Reading a nanobody interface on baseplate assembly protein J

An isoleucine on a beta strand of the target, baseplate assembly protein J (GpJ), offers a greasy foothold near two acidic side chains. The starting nanobody covers it and reaches toward a neighbouring helix.

Target sequence: MRPVADRLTVQSARIVDYEIDAVLYLYPTPEYEPILQDVQARLARYTAEQHRIGRDIVRSAIFAALHAPGVQRVNLKTPAKDMVLDKTQASFCTRSEVIIGGSDE

Starting binder: EVQLLESGGGEVQPGGSLRLSCAASGFTVSSYIMSWYRQAPGKQREWVSTILRSGSTFYAESVKGRFTISRDNAKNTLYLQMSSLRAEDTAVYYCARGPDGTFVLIRFGKGLVWGQGTLVTVKP

Co-folded model of the target and the binder:
């Protein structure tokens, strides 16, 4: 007899690892650090929110997370495709590496 | 002590090739985001290329298809293979170690470690 608290479904989840690699281009600014902190927070929120069973990893959502105020352009290399996850899977972002391209102003 | 020592610069004709080296000491190159930057006379320093810890590479549009960044972990050395060189590639080239963490700043930001630079001159 299994313990039941009103129709809970219990699933074992397989973890599917991914990484995020990107280059950002910023609008010219003397104060880049707040922009980078904002990007880092937005990306951390996305990866944490998507670390749930059946949540896809979608390139367009990663672009939106990285494209904070002050960001002019995003070049997202990894993941190269969306990752479709089913009800047996949950994602885990093992590494996020985001760099700033362009020239000094 | 952390040091980056660039070499391989010199004079070259347009269309020529050079390979720059950046010998690292005091840390392991594969454990850090590593980059090349350059500064032409009278201009601001600009980002050229980066290799991430994962091995993924990125290039500025002005050099894409002509330059290749790589590393040799056994020699603890970062490379920049430059081909199809143009007059506008004339600059002092700098190796840079990124900060610990997920972001590398392209302006003289905190956590970047710079080499002394090596001059590349592409003759007109």
């Amino acid at each position: 007899m299994r313990p039941v608290a009103d129709r809970l479904t219990v699933q074992s989840a397989r973890i599917v690892d991914y990484e995020i690699d990107a280059v950002l281009y910023l609008y010219p600014t003397p104060e880049y650090e707040p922009i980078l902190q904002d990007v880092q927070a937005r990306l951390a929120r996305y990866t944490a929110e998507q670390h749930r069973i059946g949540r896809d990893i979608v390139r367009s959502a990663i672009f939106a997370a990285l494209h904070a105020p002050g960001v002019q352009r995003v070049n997202l290399k990894t993941p190269a495709k969306d990752m479709v996850l089913d009800k047996t899977q949950a994602s885990f972002c093992t590494r996020s590496e985001v760099i700033i391209g362009g020239s000094d102003e | 002590e952390v040091q980056l020592l660039e070499s391989g610069g010199g004079e070259v004709q347009p269309g020529g090739s050079l390979r720059l080296s950046c010998a690292a000491s005091g840390f392991t190159v594969s454990s850090y985001i590593m980059s090349w930057y350059r500064q032409a006379p009278g201009k601001q320093r600009e980002w050229v290329s980066t290799i991430l810890r994962s091995g993924s590479t990125f290039y500025a549009e002005s050099v894409k298809g002509r330059f290749t960044i790589s590393r040799d972990n056994a020699k603890n050395t970062l490379y920049l293979q430059m081909s199809s060189l143009r007059a506008e590639d004339t600059a002092v080239y700098y190796c840079a170690r990124g900060p610990d963490g997920t972001f590398v700043l392209i302006r003289f930001g905190k956590g970047l470690v710079w080499g002394q630079g090596t001059l590349v001159t592409v003759k007109p």

That isoleucine is target I99, and the acids are D21 and E97. Numbering runs sequentially along each chain, not by an antibody scheme, and all mutations are in the binder. Both the interfaces and the changes in binding are computed, not measured.

Problem 1. The candidate carries S to K at position 56, F to L at position 103, I to W at position 106 and F to S at position 108. The originals respectively hydrogen-bond to target D21, touch Q40, graze I100 and touch D104. Is it predicted to strengthen or weaken binding?

Solution. It is predicted to weaken binding greatly. No reliable pose emerges, so the cause is unclear.

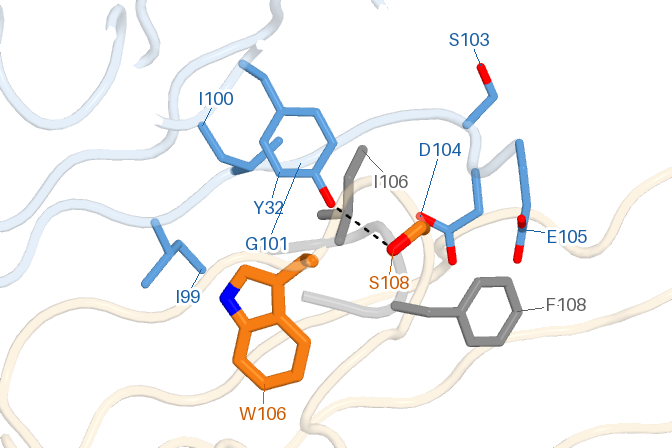
I to W at position 106 and F to S at position 108 near target I100 and D104, with old side chains gray, new ones orange and target residues blue. In every panel, a dashed line is a polar contact in that particular model; the discussion ignores those that don't recur across predictions.

Problem 2. Binder R53, in CDR2, forms a salt bridge and a backbone hydrogen bond with target E97. Can R to Y at position 53 out-bind the starting design?

Solution. No, it is predicted to fall far short, with no dependable pose. Losing the charge that pairs with E97 is a likely cause.

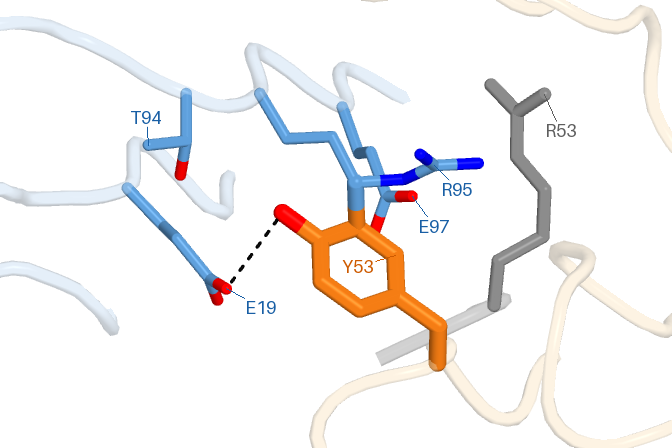
R to Y at position 53, beside target R95 and E97.

Problem 3. Binder F58, in CDR2, lies against target D21, A22, V23, N75, K77 and I99. Does F to K at position 58 impair binding?

Solution. Yes, predicted binding is severely impaired, and the pose is uncertain. Lysine probably covers this partly nonpolar surface poorly and may repel target K77.

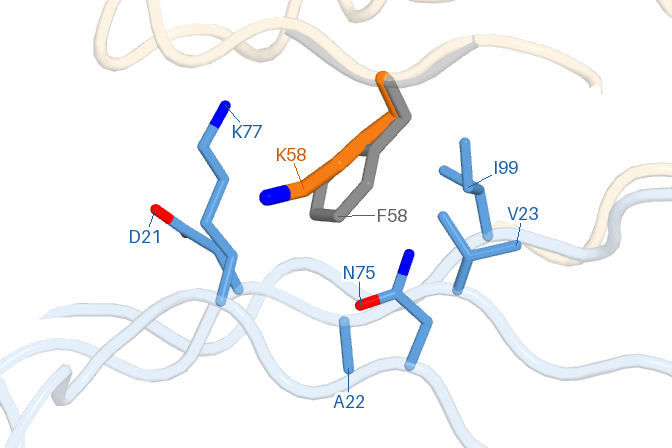
F to K at position 58, overlaid near target V23, K77 and I99.

Problem 4. Take I to L at position 33, T to K at position 102, I to V at position 106 and F to M at position 108. The originals respectively touch target E97, graze S96, graze I100 and touch D104. Any binding benefit?

Solution. Yes, a predicted benefit, making this the current lead. Binder L33, in CDR1, touches target E97 and I99, while M108 meets target S103 and D104. Backbone hydrogen bonds join binder K102 to target S96, and binder V106 to target V98 and I100, although binder S56 loses its bond to D21. Better pairing of CDR3 with the target strand may explain the gain, but no single mutation can claim it.

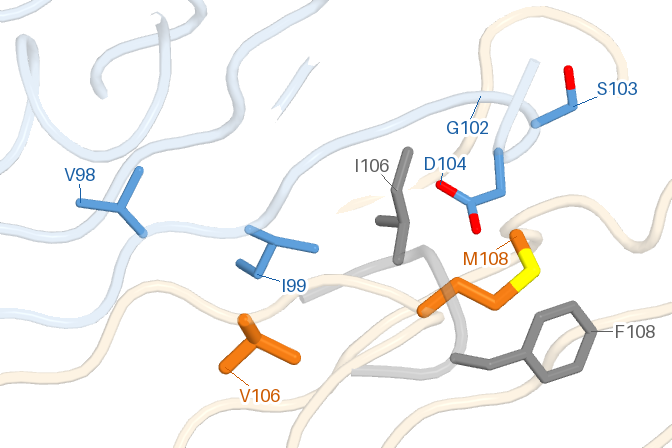
I to V at position 106 and F to M at position 108, overlaid near target V98 and D104.

Problem 5. Binder S56, in CDR2, now only brushes target D21, K77 and T78. Does S to N at position 56 weaken or strengthen the grip?

Solution. It strengthens the predicted grip, and this candidate becomes the current lead. N56 hydrogen-bonds to target D21 and T78 and rests against K77. The longer amide probably reaches partners that serine struggles to hold.

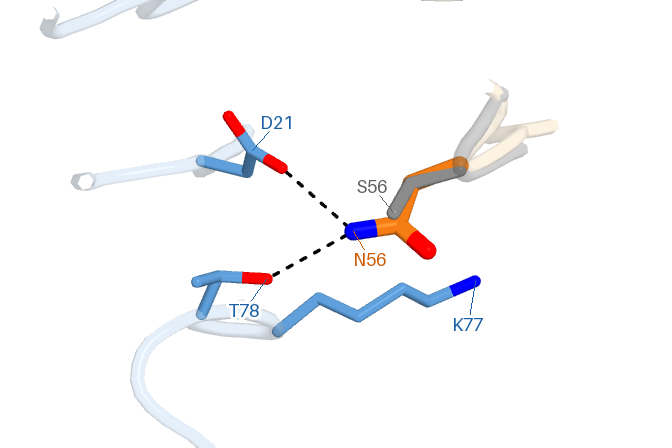
S to N at position 56, beside target D21, K77 and T78.

Problem 6. Binder F103, in CDR3, now covers target C93, T94, R95 and S96. Is F to L at position 103 predicted to strengthen or weaken binding?

Solution. It is predicted to weaken it. Leucine keeps only the S96 contact, suggesting that this stretch suits a broad ring.

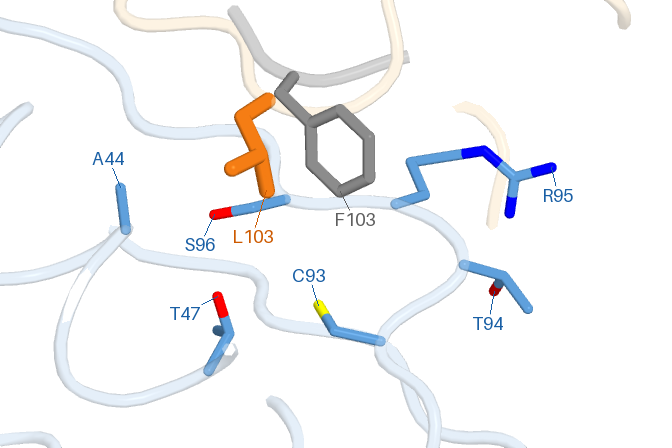
F to L at position 103, beside target C93 through S96.

Problem 7. Consider L to R at position 33, V to I at position 106, R to F at position 107 and K to H at position 110. The originals respectively touch target E97, pair with V98 and I100, salt-bridge to E33 and graze E33. Can this candidate out-bind the current lead?

Solution. No, it falls far short in the prediction and has no trustworthy pose. Removing the charges near target E33 may contribute.

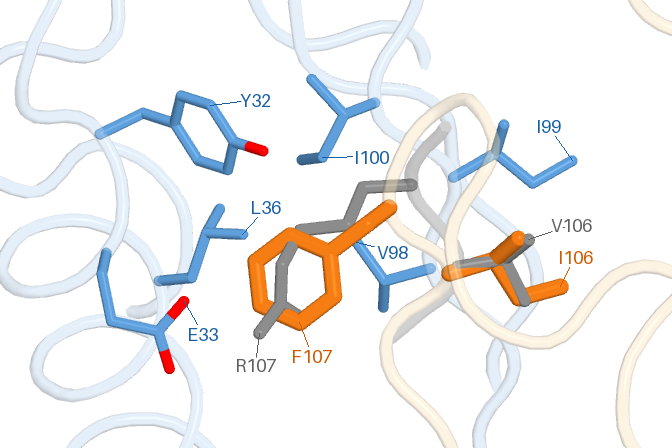
R to F at position 107 and V to I at position 106, near target E33 and I100.

Problem 8. The mutations are N to W at position 56, T to N at position 57, F to Y at position 103 and L to I at position 105. The originals respectively bond to target D21 and T78, bond to K77, cover C93 through S96, and nestle between the helix (L36, V39, Q40) and strand (V98, I100). Do they impair binding?

Solution. Yes, modelled binding suffers badly. Binder W56 keeps the T78 bond but loses the D21 bond, N57 lets go, Y103 trades most of its packing for a bond to target T47, and I105 touches only the helix. These losses probably add up.

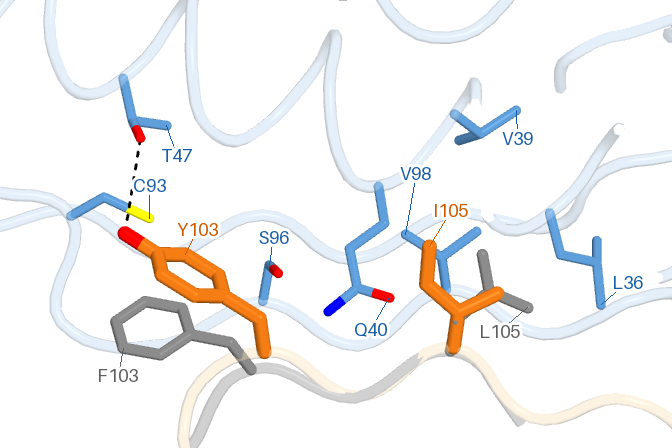
L to I at position 105 and F to Y at position 103, near target L36, T47 and S96.

Problem 9. Try L to Y at position 33, Y to L at position 59, F to W at position 103 and L to V at position 105. The originals respectively touch target E97, graze Y25, cover C93 through S96, and bridge helix and strand. Any binding benefit?

Solution. None; it is a large predicted liability. The pose shifts, binder W103 takes over target V39, Q40 and V98 from position 105, and framework W47 loses target V23, I99 and G101. Redistributing bulk in CDR3 may unseat the wider interface.

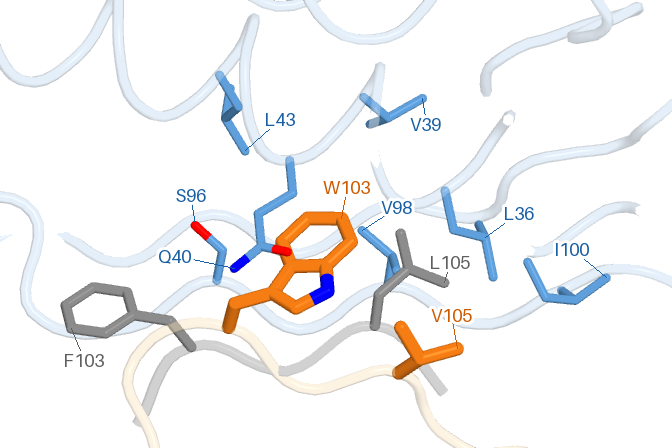
F to W at position 103 and L to V at position 105, near target V39, Q40 and V98.

Problem 10. Binder R107, in CDR3, salt-bridges to target E33 and leans on L36 and I100. Does R to L at position 107 weaken or strengthen the grip?

Solution. It weakens the predicted grip. Leucine contacts target Y32 and L36, which apparently cannot repay the lost salt bridge.

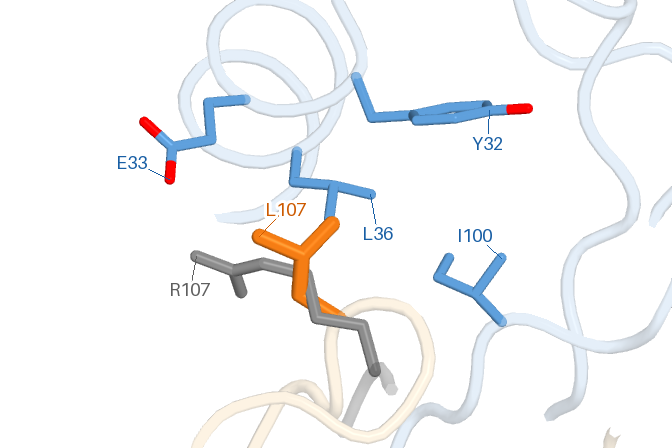
R to L at position 107, beside target Y32, E33 and L36.

Problem 11. Combine L to E at position 33, R to K at position 53, F to Y at position 103 and R to K at position 107. The originals respectively touch target E97, salt-bridge to E97, cover C93 through S96 and salt-bridge to E33. Is binding predicted to strengthen or weaken?

Solution. It is predicted to weaken sharply, with no settled pose. An acid beside target E97 could be one of several causes.

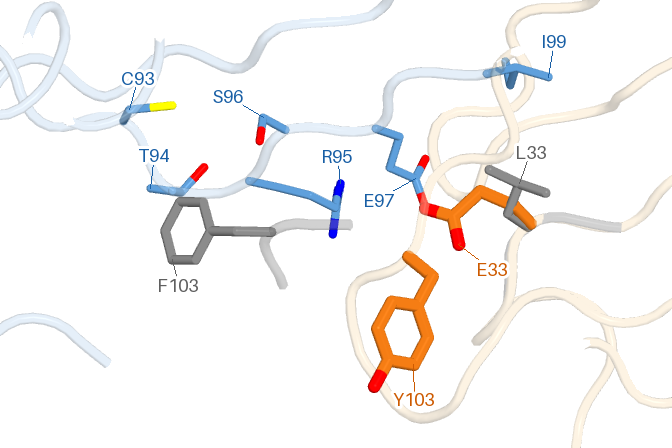
F to Y at position 103 and L to E at position 33, overlaid near target S96 and E97.

Problem 12. R to K at position 107 keeps a positive charge where arginine meets target E33, L36 and I100. Can this candidate out-bind the current lead?

Solution. No, its computed binding falls far short. Lysine touches target Y32, L36 and I100 but forms no salt bridge, so arginine's reach and shape seem to matter. The contacts do not explain why lysine fares worse than leucine.

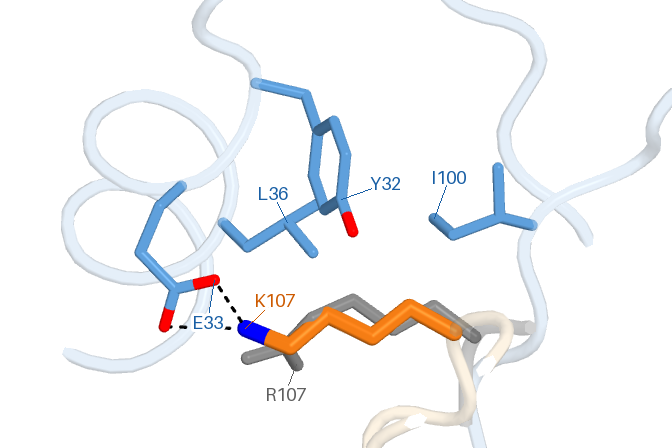
R to K at position 107, beside target E33, L36 and I100.

Problem 13. F to Y at position 58 adds a hydroxyl to the ring lying on target D21, A22, V23, N75, K77 and I99. Does it impair binding?

Solution. Yes, predicted binding is greatly impaired. Tyrosine gains hydrogen bonds to target D21 and K77 but leaves I99. Accommodating the hydroxyl and stripping its water may cost more than those bonds return.

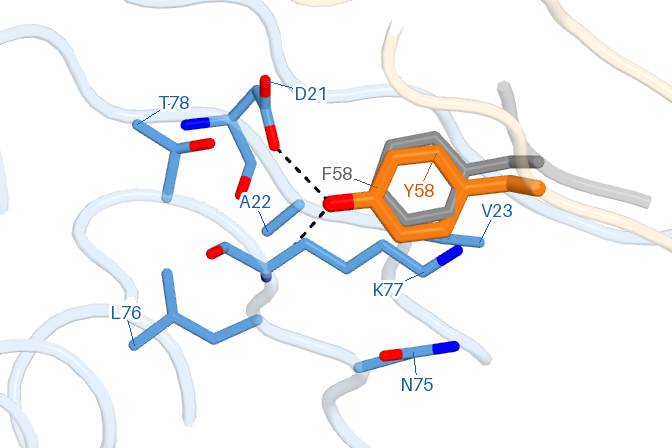
F to Y at position 58, beside target D21, V23 and K77.

Problem 14. Take L to Y at position 52, R to I at position 53, K to S at position 102 and L to M at position 105. The originals respectively touch target D21, E97 and I99, salt-bridge to E97, pair with S96, and bridge helix and strand. Any binding benefit?

Solution. None; it is a major predicted liability, without a credible pose. As with tyrosine at position 53, losing arginine may contribute.

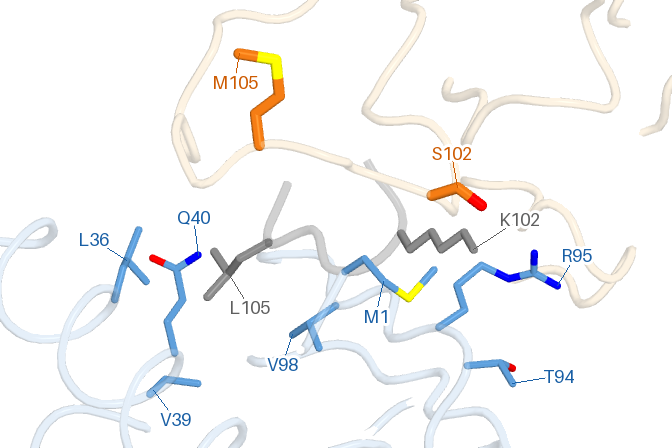
L to M at position 105 and K to S at position 102, overlaid near target L36, R95 and V98.

Problem 15. Consider L to K at position 33, N to T at position 56, F to Y at position 103 and V to I at position 106. The originals respectively touch target E97, bond to D21 and T78, cover C93 through S96, and pair with V98 and I100. Does the grip weaken or strengthen?

Solution. The predicted grip weakens greatly. The binder cannot be placed reliably, so contacts offer no explanation.

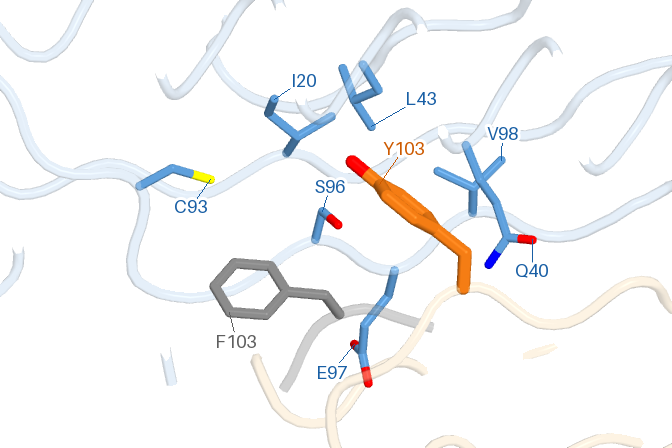
F to Y at position 103, overlaid near target C93 and S96.

Problem 16. Binder T50, in CDR2, rests on target I99. Is T to Y at position 50 predicted to strengthen or weaken binding?

Solution. It is predicted to weaken it severely. Tyrosine still touches I99, but binder W47 loses target V23 and I99, and binder F58 loses N75. The large ring probably crowds its neighbours.

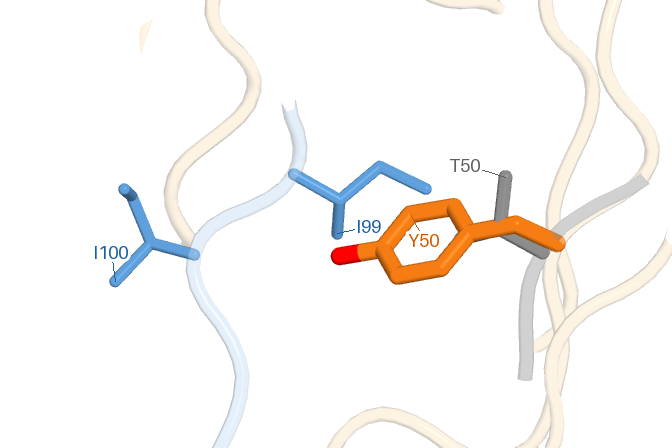
T to Y at position 50, beside target I99 and I100.

The best design is candidate 5, which carries the four mutations of candidate 4 plus S to N at position 56. It is predicted to bind far better than the start, with moderate confidence in its modelled interface.

Final binder: EVQLLESGGGEVQPGGSLRLSCAASGFTVSSYLMSWYRQAPGKQREWVSTILRSGNTFYAESVKGRFTISRDNAKNTLYLQMSSLRAEDTAVYYCARGPDGKFVLVRMGKGLVWGQGTLVTVKP

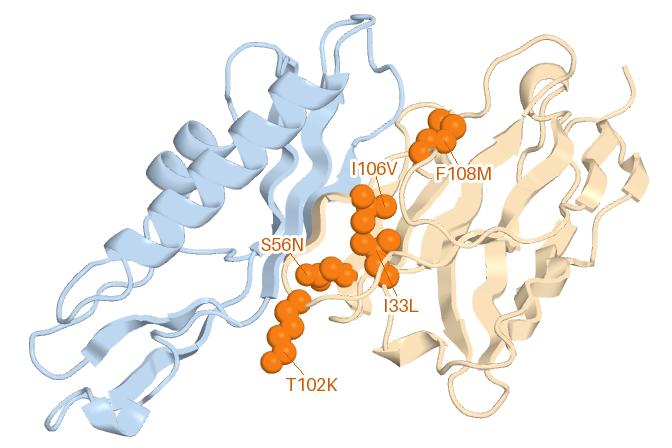
The final complex, with the target pale blue, the binder pale orange and side chains that differ from the start as orange spheres.

Against this target, the predictions favor a CDR3 whose backbone at positions 102, 104 and 106 pairs with target S96, V98 and I100. Along that loop they favor phenylalanine at 103, arginine at 107 to reach target E33, and leucine at 105 between helix and strand, though that leucine is never varied alone.

In CDR2, they favor arginine at 53 for target E97 and asparagine at 56 for target D21 and T78. Around target I99, they favor phenylalanine at 58 and a small residue at 50, alongside binder W47 and L52. They disfavor crowding this cluster, adding a hydroxyl at 58, removing either salt bridge, and treating lysine as a substitute for arginine at 107.